Variants of a minibinder against an IrrE-like protein

The target is an IrrE N-terminal-like domain-containing protein from Microbacteriaceae.

Target sequence: MNGTRELWDTTGEIGKRSAAVFAAHKFDVPRTVDDLVQVVSQISGKPVIIERLGDERWERLTALWLAYPDQDVVLVRSTDSPLYQTHCVLHELAHIVYEHPGCADFATPGDVSTFVREGCTVRGRRLEPDTARVTTRHDTFEGEAASLARLLGRSLLRPRYLADEQAFG

Starting binder sequence: SDEEDLENLTDDEKELEADVEDTLDILERRIKRIAKRDPKFARRQMKILNRIRKRARRDPRKEARNIDNLAERLAKH

Modelled complex:
Amino acid sequence: MNGTRELWDTTGEIGKRSAAVFAAHKFDVPRTVDDLVQVVSQISGKPVIIERLGDERWERLTALWLAYPDQDVVLVRSTDSPLYQTHCVLHELAHIVYEHPGCADFATPGDVSTFVREGCTVRGRRLEPDTARVTTRHDTFEGEAASLARLLGRSLLRPRYLADEQAFG
Amino acid sequence: SDEEDLENLTDDEKELEADVEDTLDILERRIKRIAKRDPKFARRQMKILNRIRKRARRDPRKEARNIDNLAERLAKH
């Protein structure tokens, strides 16, 4: 008797949507995160910049997407493991591809304040759920991002961990 | 139980745990190929991989670093 329907029932529909988005943009072609960033930049029509400046002082904040009129900036914690940094980058790239809106109740850390300027919208990701006010639309956005990011990860991480096998050197 | 551990994870941790499982499946295939030429090493790495898989149900962020370490060891072999 476990009612987890809301998050997982939409996975079927959301999963199909993400697979279609993945195929439409040929996300199986990029071989590195940098390749993928270039594809996402072409989709959004703006440069996409990855900055690894966060640290443990971010506490529960693991990633940020700062959307400017002229660029997108993705911030991750430089102290997290390479696999987790990649996970966080892929999740924020998925938000960019889906064109999700920013978060209404998000406070930025002080070390990020120099990046925040007029005309910027902010979306952040925290380890703990926002249990106070989670709307159905917000849950859908996160489900879409997670679903697409999973496909991106399966595509990108496979070659990274298998490259030695296929290399002659 | 595994279902209870996964339900206690935040949404970010659940997403990471899924990525961890995918990565471990890839590394497992690589270990099995290594076993053809170095079965003793492969058995040791498989034990490490299995512990990572089990622990990731409770703390996938911590185990992500262990996955990176395992991948590096396999790459150097």
């Amino acid at each position: 008797m476990n009612g987890t329907r809301e998050l997982w029932d939409t996975t079927g529909e959301i999963g199909k949507r993400s697979a279609a988005v993945f195929a439409a943009h040929k996300f199986d072609v990029p071989r590195t995160v940098d390749d993928l960033v270039q594809v996402v930049s072409q989709i959004s029509g703006k440069p996409v910049i990855i900055e690894r400046l966060g640290d443990e002082r971010w506490e529960r904040l693991t990633a940020l997407w700062l959307a400017y009129p002229d660029q997108d900036v993705v911030l991750v914690r430089s102290t997290d493991s390479p696999l987790y940094q990649t996970h966080c980058v892929l999740h924020e790239l998925a938000h960019i591809v889906y064109e999700h809106p920013g978060c209404a109740d998000f406070a930025t850390p002080g070390d990020v304040s120099t990046f925040v300027r007029e005309g910027c919208t902010v979306r952040g990701r925290r380890l703990e759920p926002d249990t106070a006010r989670v709307t159905t639309r917000h849950d859908t956005f996160e489900g879409e991002a997670a679903s697409l990011a999973r496909l991106l990860g399966r595509s990108l991480l496979r070659p990274r961990y298998l490259a030695d096998e296929q290399a002659f050197g | 139980s595994d279902e209870e551990d996964l339900e206690n994870l935040t949404d970010d941790e659940k997403e990471l745990e899924a990525d961890v499982e995918d990565t471990l499946d890839i590394l497992e295939r690589r270990i099995k190929r290594i076993a053809k030429r170095d079965p003793k090493f492969a058995r040791r790495q498989m034990k490490i991989l299995n512990r990572i898989r089990k622990r990731a149900r409770r703390d996938p962020r911590k185990e992500a670093r262990n996955i990176d370490n395992l991948a590096e060891r396999l790459a150097k072999h």

All structures and binding changes here are computed predictions rather than laboratory measurements.

1. What does L6I do to a binder whose Leu6, in the first helix, has no lasting contact with the target? Predicted affinity is about the same. Isoleucine makes no steady contact either, and the starting sequence remains the working design.

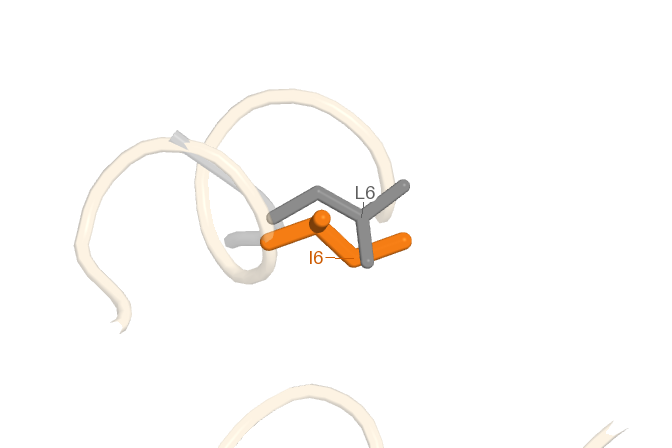
L6I, with the old side chain gray and the new one orange; target residues, blue in close-ups, are too distant to appear here. These views use one predicted model apiece and draw its polar contacts as dashes; a bond that most other predictions lack is treated as absent in the text.

2. How does D19Q fare in helix 2, where Asp19 hydrogen-bonds to the target's His87? It brings a predicted gain and joins the working design. Gln19 gives up that bond and brushes target residues Leu90, Ala149, Gly153, Arg154 and Leu157. Its extra carbon may let the polar tip settle more comfortably among them.

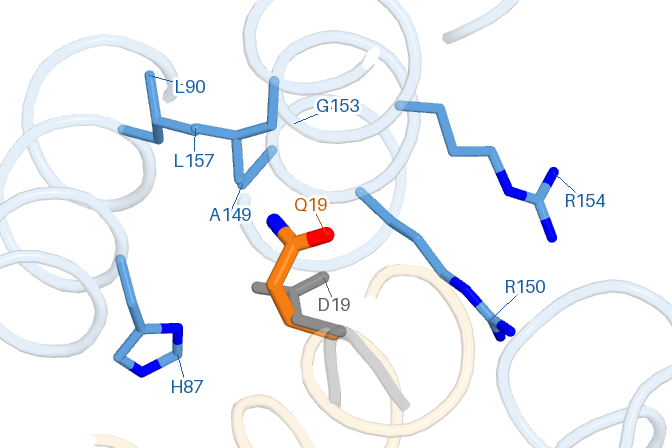
D19Q among target residues His87, Leu90, Ala149, Gly153, Arg154 and Leu157.

3. Farther along helix 2, Arg33 rests against the target's Ala163, so what follows from R33P? Predicted binding hardly changes, and arginine stays. Proline has no steady target contact, which suggests that this position contributes little.

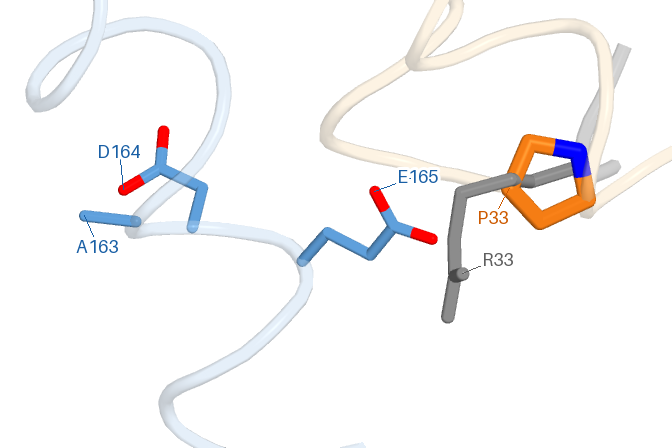
R33P with target residues Ala163, Asp164 and Glu165.

4. What about R61V in helix 4? Arg61 lies against the target's Tyr84 and Leu127 and forms a salt bridge with its Asp80, though near its like-charged Arg77. Predicted affinity falls sharply, so Arg61 remains. The binder adopts a different pose, with valine against the target's Thr86. Arginine's reach or charge may help set the original orientation.

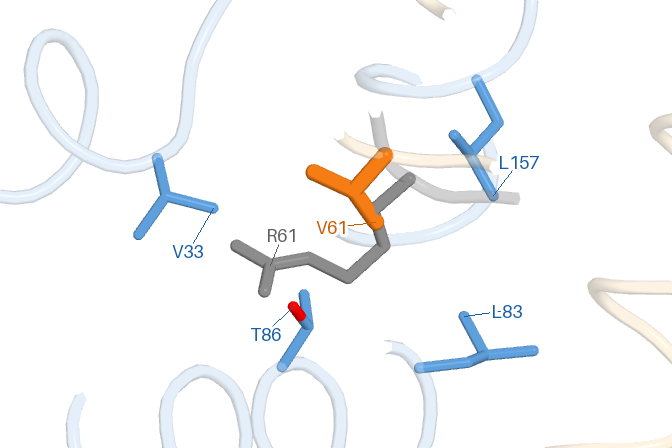
R61V, with the old binder laid onto the new pose, near target residues Val33, Leu83, Thr86 and Leu157.

5. Does I67M matter, given that Ile67 in helix 4 touches the target's Leu83? The variant is a poorer predicted binder and is set aside. Methionine still meets Leu83, but its flexible chain may fit less snugly than branched isoleucine.

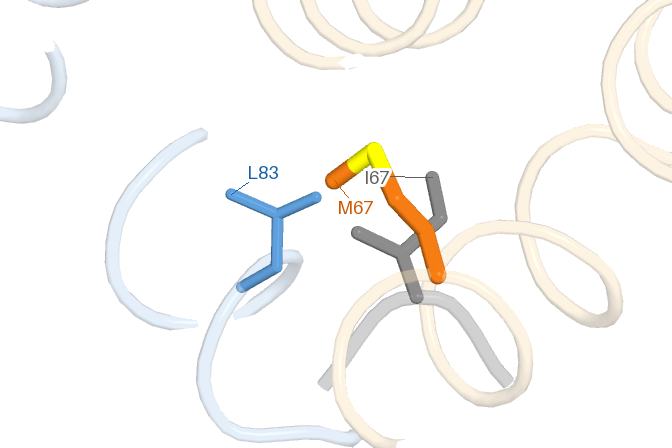
I67M beside the target's Leu83.

6. What happens with D12L, early in helix 2? Asp12 hydrogen-bonds to the target's Tyr84 and His87, pairs with its Arg125 and touches its Leu127. The result is a predicted loss, and aspartate is retained. Leucine contacts target residues Thr62, Arg125 and Leu127, but these contacts apparently cannot replace the hydrogen bonds and salt bridge.

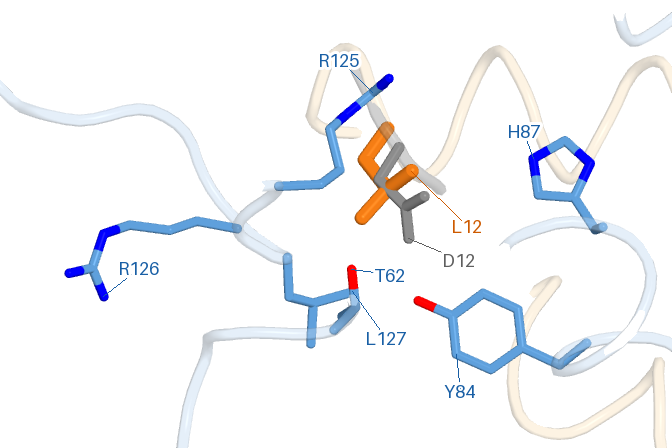
D12L with target residues Thr62, Tyr84, His87, Arg125 and Leu127.

7. Asp22 in helix 2 forms salt bridges with the target's Arg150 and Arg154, so how does D22Y compare? Predicted affinity is essentially level, and the working design keeps Asp22. Tyrosine hydrogen-bonds to the backbone of Arg154 and lies along target residues Arg154, Leu157 and Arg158, perhaps offsetting the lost charge pairs.

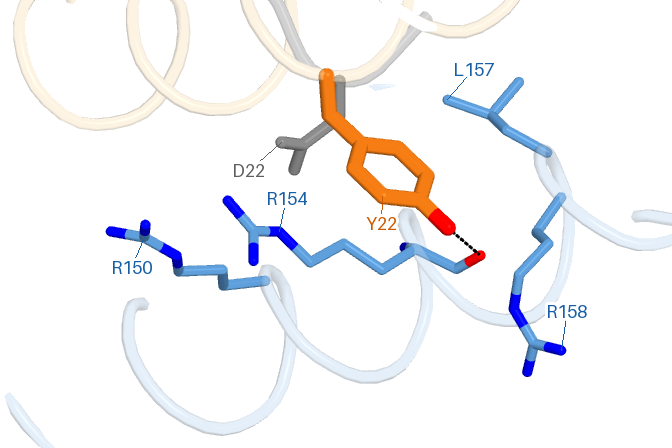
D22Y with target residues Arg150, Arg154, Leu157 and Arg158.

8. What comes of R29L, where Arg29 in helix 2 only grazes the target's Leu162? There is no clear predicted gain or loss, so the substitution is dropped. Leucine grazes the same residue, probably too lightly for its hydrophobicity to count.

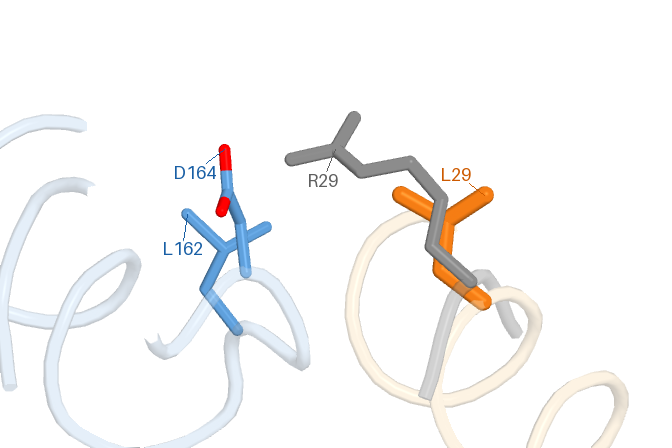
R29L near target residues Leu162 and Asp164.

9. How does the loop before helix 2 respond to T10K? Thr10 hydrogen-bonds to the backbone of the target's Leu127 and nestles against its Leu127, Glu128 and Pro129. The variant is predicted to bind far more weakly and is not kept. Lysine finds no stable partner, the pose shifts, and the binder's Arg61 loses its salt bridge to the target's Asp80. A compact residue seems better suited to this close approach.

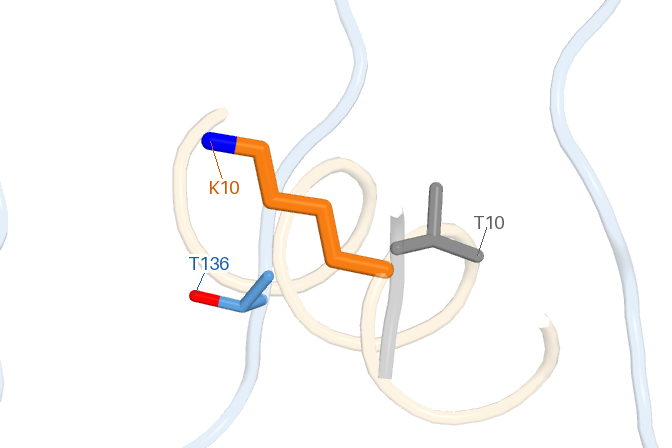
T10K, with the old binder laid onto the new pose, near the target's Thr136.

10. What is the effect of R65N in helix 4, where Arg65 hydrogen-bonds to the backbone of the target's Thr79 and touches its Ser81? Predicted affinity is lower, so arginine stays. Asparagine only skims Ser81 and is probably too short to make the backbone bond.

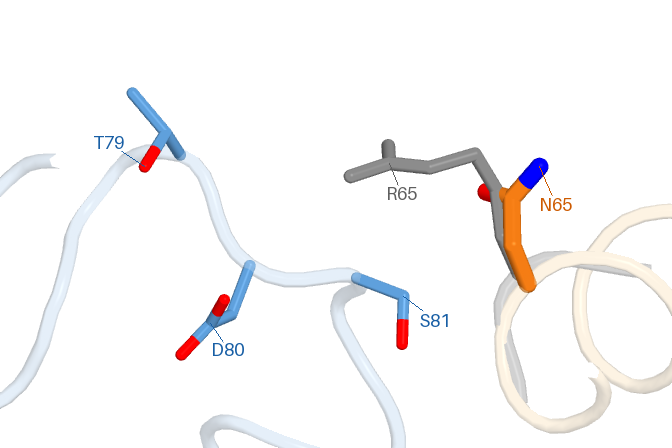
R65N with target residues Thr79, Asp80 and Ser81.

11. Ala71 in helix 4 sits against the target's Tyr161, so what does A71I change? Predicted binding is much as before, and alanine remains. Despite its bulk, isoleucine makes only glancing contact with the ring, while the binder's Thr23 trades the target's Tyr161 for its Leu157. The added size seems to rearrange contacts without a net benefit.

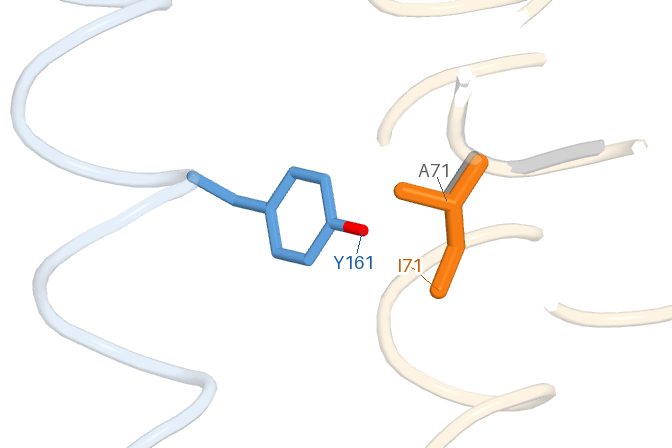
A71I beside the target's Tyr161.

12. What does I26V do in helix 2, where Ile26 contacts the target's Arg158, Tyr161 and Leu162? Predicted affinity rises, and the working design now carries both D19Q and I26V. Valine keeps Tyr161 and Leu162 and meets the target's Leu157 instead of Arg158. The binder's Thr23 also reaches Leu157, and its Arg33 gains a salt bridge with the target's Asp164. The smaller side chain may seat the helix better on this hydrophobic patch.

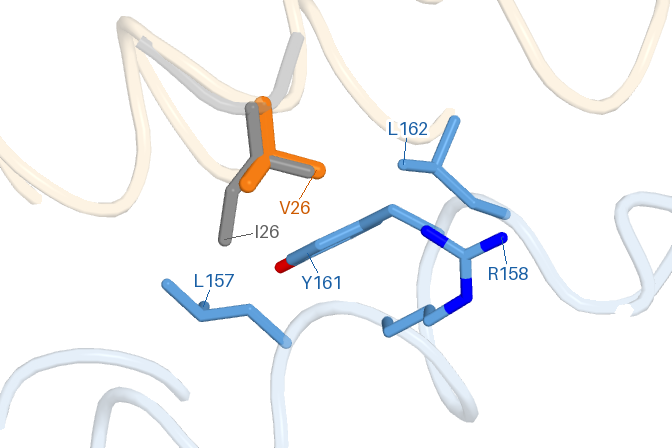
I26V with target residues Leu157, Arg158, Tyr161 and Leu162.

13. In the working design, Gln19 now hydrogen-bonds to the backbone of the target's Ala149, so how does Q19I fare? The predicted loss is large, and glutamine stays. Isoleucine touches the target's His87 but cannot make that bond, and the binder's Val26 loses contact with the target's Tyr161. A branched, nonpolar side chain appears ill suited here.

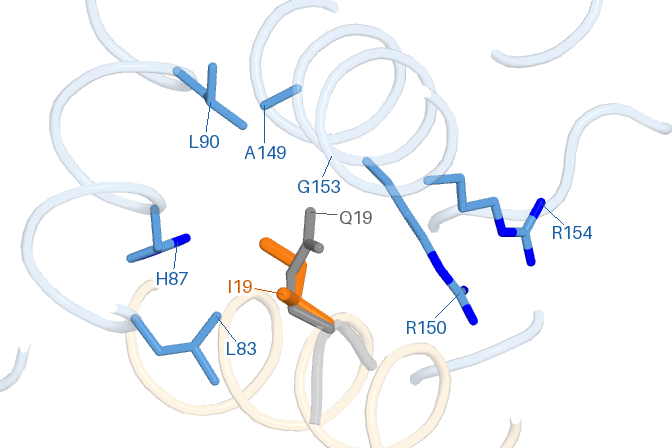
Q19I among target residues Leu83, His87, Leu90, Ala149 and Gly153.

14. What happens with R61M, while Arg61 still lies against the target's Tyr84 and Leu127? The variant is a much poorer predicted binder and is discarded. The pose changes, placing methionine against target residues Thr86, Leu156 and Leu157. Since neither valine nor the longer methionine preserves the pose, arginine's charged, hydrogen-bonding tip may be what matters.

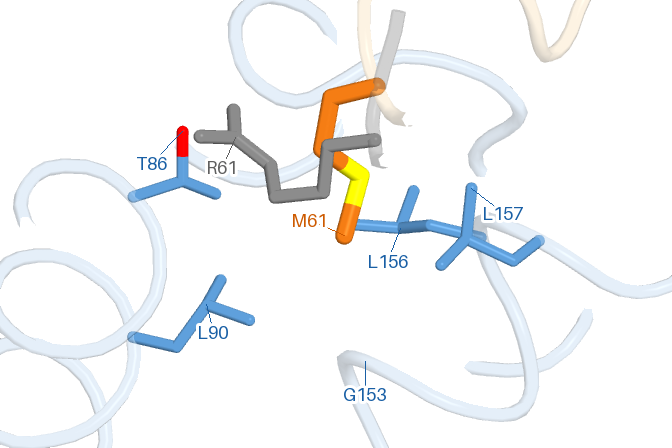
R61M, with the old binder laid onto the new pose, near target residues Thr86, Leu156 and Leu157.

15. How does A64I play out in helix 4, where Ala64 touches the target's Leu83? Predicted affinity falls, leaving the working design unchanged. Isoleucine still contacts Leu83, but the binder's Asp12 loses its hydrogen bonds to the target's Tyr84 and His87. Extra bulk plausibly disturbs that polar network.

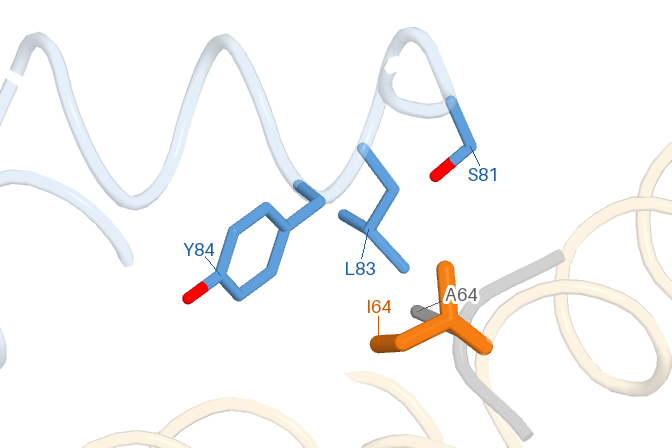
A64I with target residues Ser81, Leu83 and Tyr84.

16. What if Q19E puts a charge where Gln19 bonds to the backbone of the target's Ala149? Predicted affinity holds roughly steady, and Gln19 is retained. Glutamate leans on the target's His87 and hydrogen-bonds to it. The original aspartate had that bond and the same charge, so the predicted gain from D19Q probably reflects length more than charge removal.

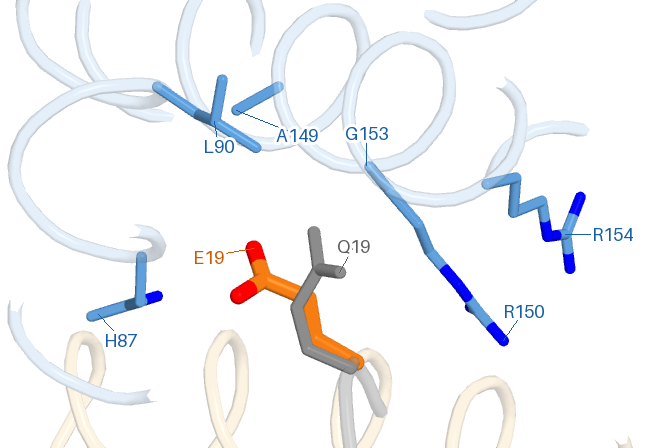
Q19E among target residues His87, Leu90, Ala149, Arg150, Gly153 and Arg154.

17. And what does A64S do at the contact between Ala64 and the target's Leu83? The variant is predicted to bind about as tightly, and alanine stays. Serine maintains the contact, suggesting that small size matters more here than polarity.

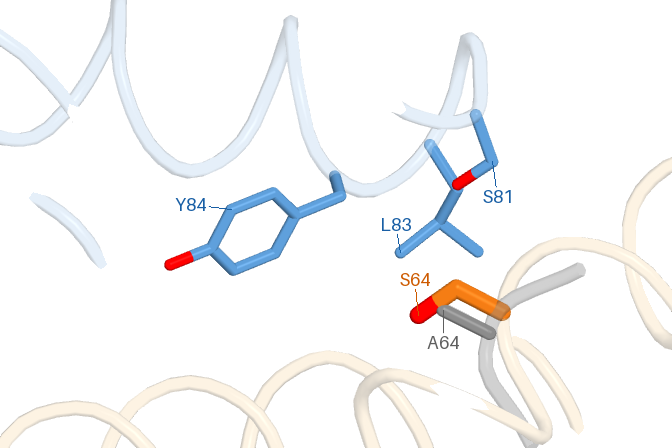
A64S with target residues Ser81, Leu83 and Tyr84.

The best design of the series carries D19Q and I26V. It is a far better predicted binder than the start, and its interface is modelled with confidence.

Final binder sequence: SDEEDLENLTDDEKELEAQVEDTLDVLERRIKRIAKRDPKFARRQMKILNRIRKRARRDPRKEARNIDNLAERLAKH

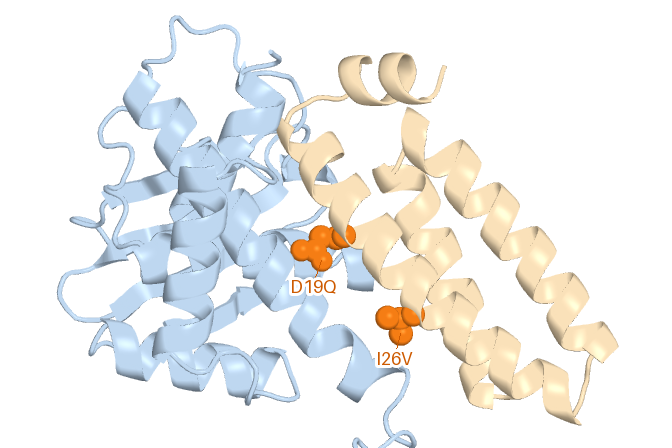
The final complex, with the target pale blue, the binder pale orange, and the side chains changed by D19Q and I26V as orange spheres.

Against this target, the predictions favor an interface carried by helices 2 and 4 and the loop before helix 2. They prefer a compact threonine at binder position 10, and an aspartate at 12 to engage the target's Tyr84, His87 and Arg125. Position 19 does best with the polar reach of glutamine or glutamate, and position 26 with a modest hydrophobic residue, valine, against the target's Leu157, Tyr161 and Leu162. In helix 4, they favor arginines at 61 and 65, with a small residue at 64 and isoleucine at 67 against the target's Leu83.

The changes to avoid, by these predictions, are hydrophobic replacements at binder positions 12, 19 and 61, lysine at 10, bulk at 64, a shorter side chain at 65 and methionine at 67. Positions 6, 22, 29, 33 and 71 each tolerate the one substitution tried, without a predicted gain.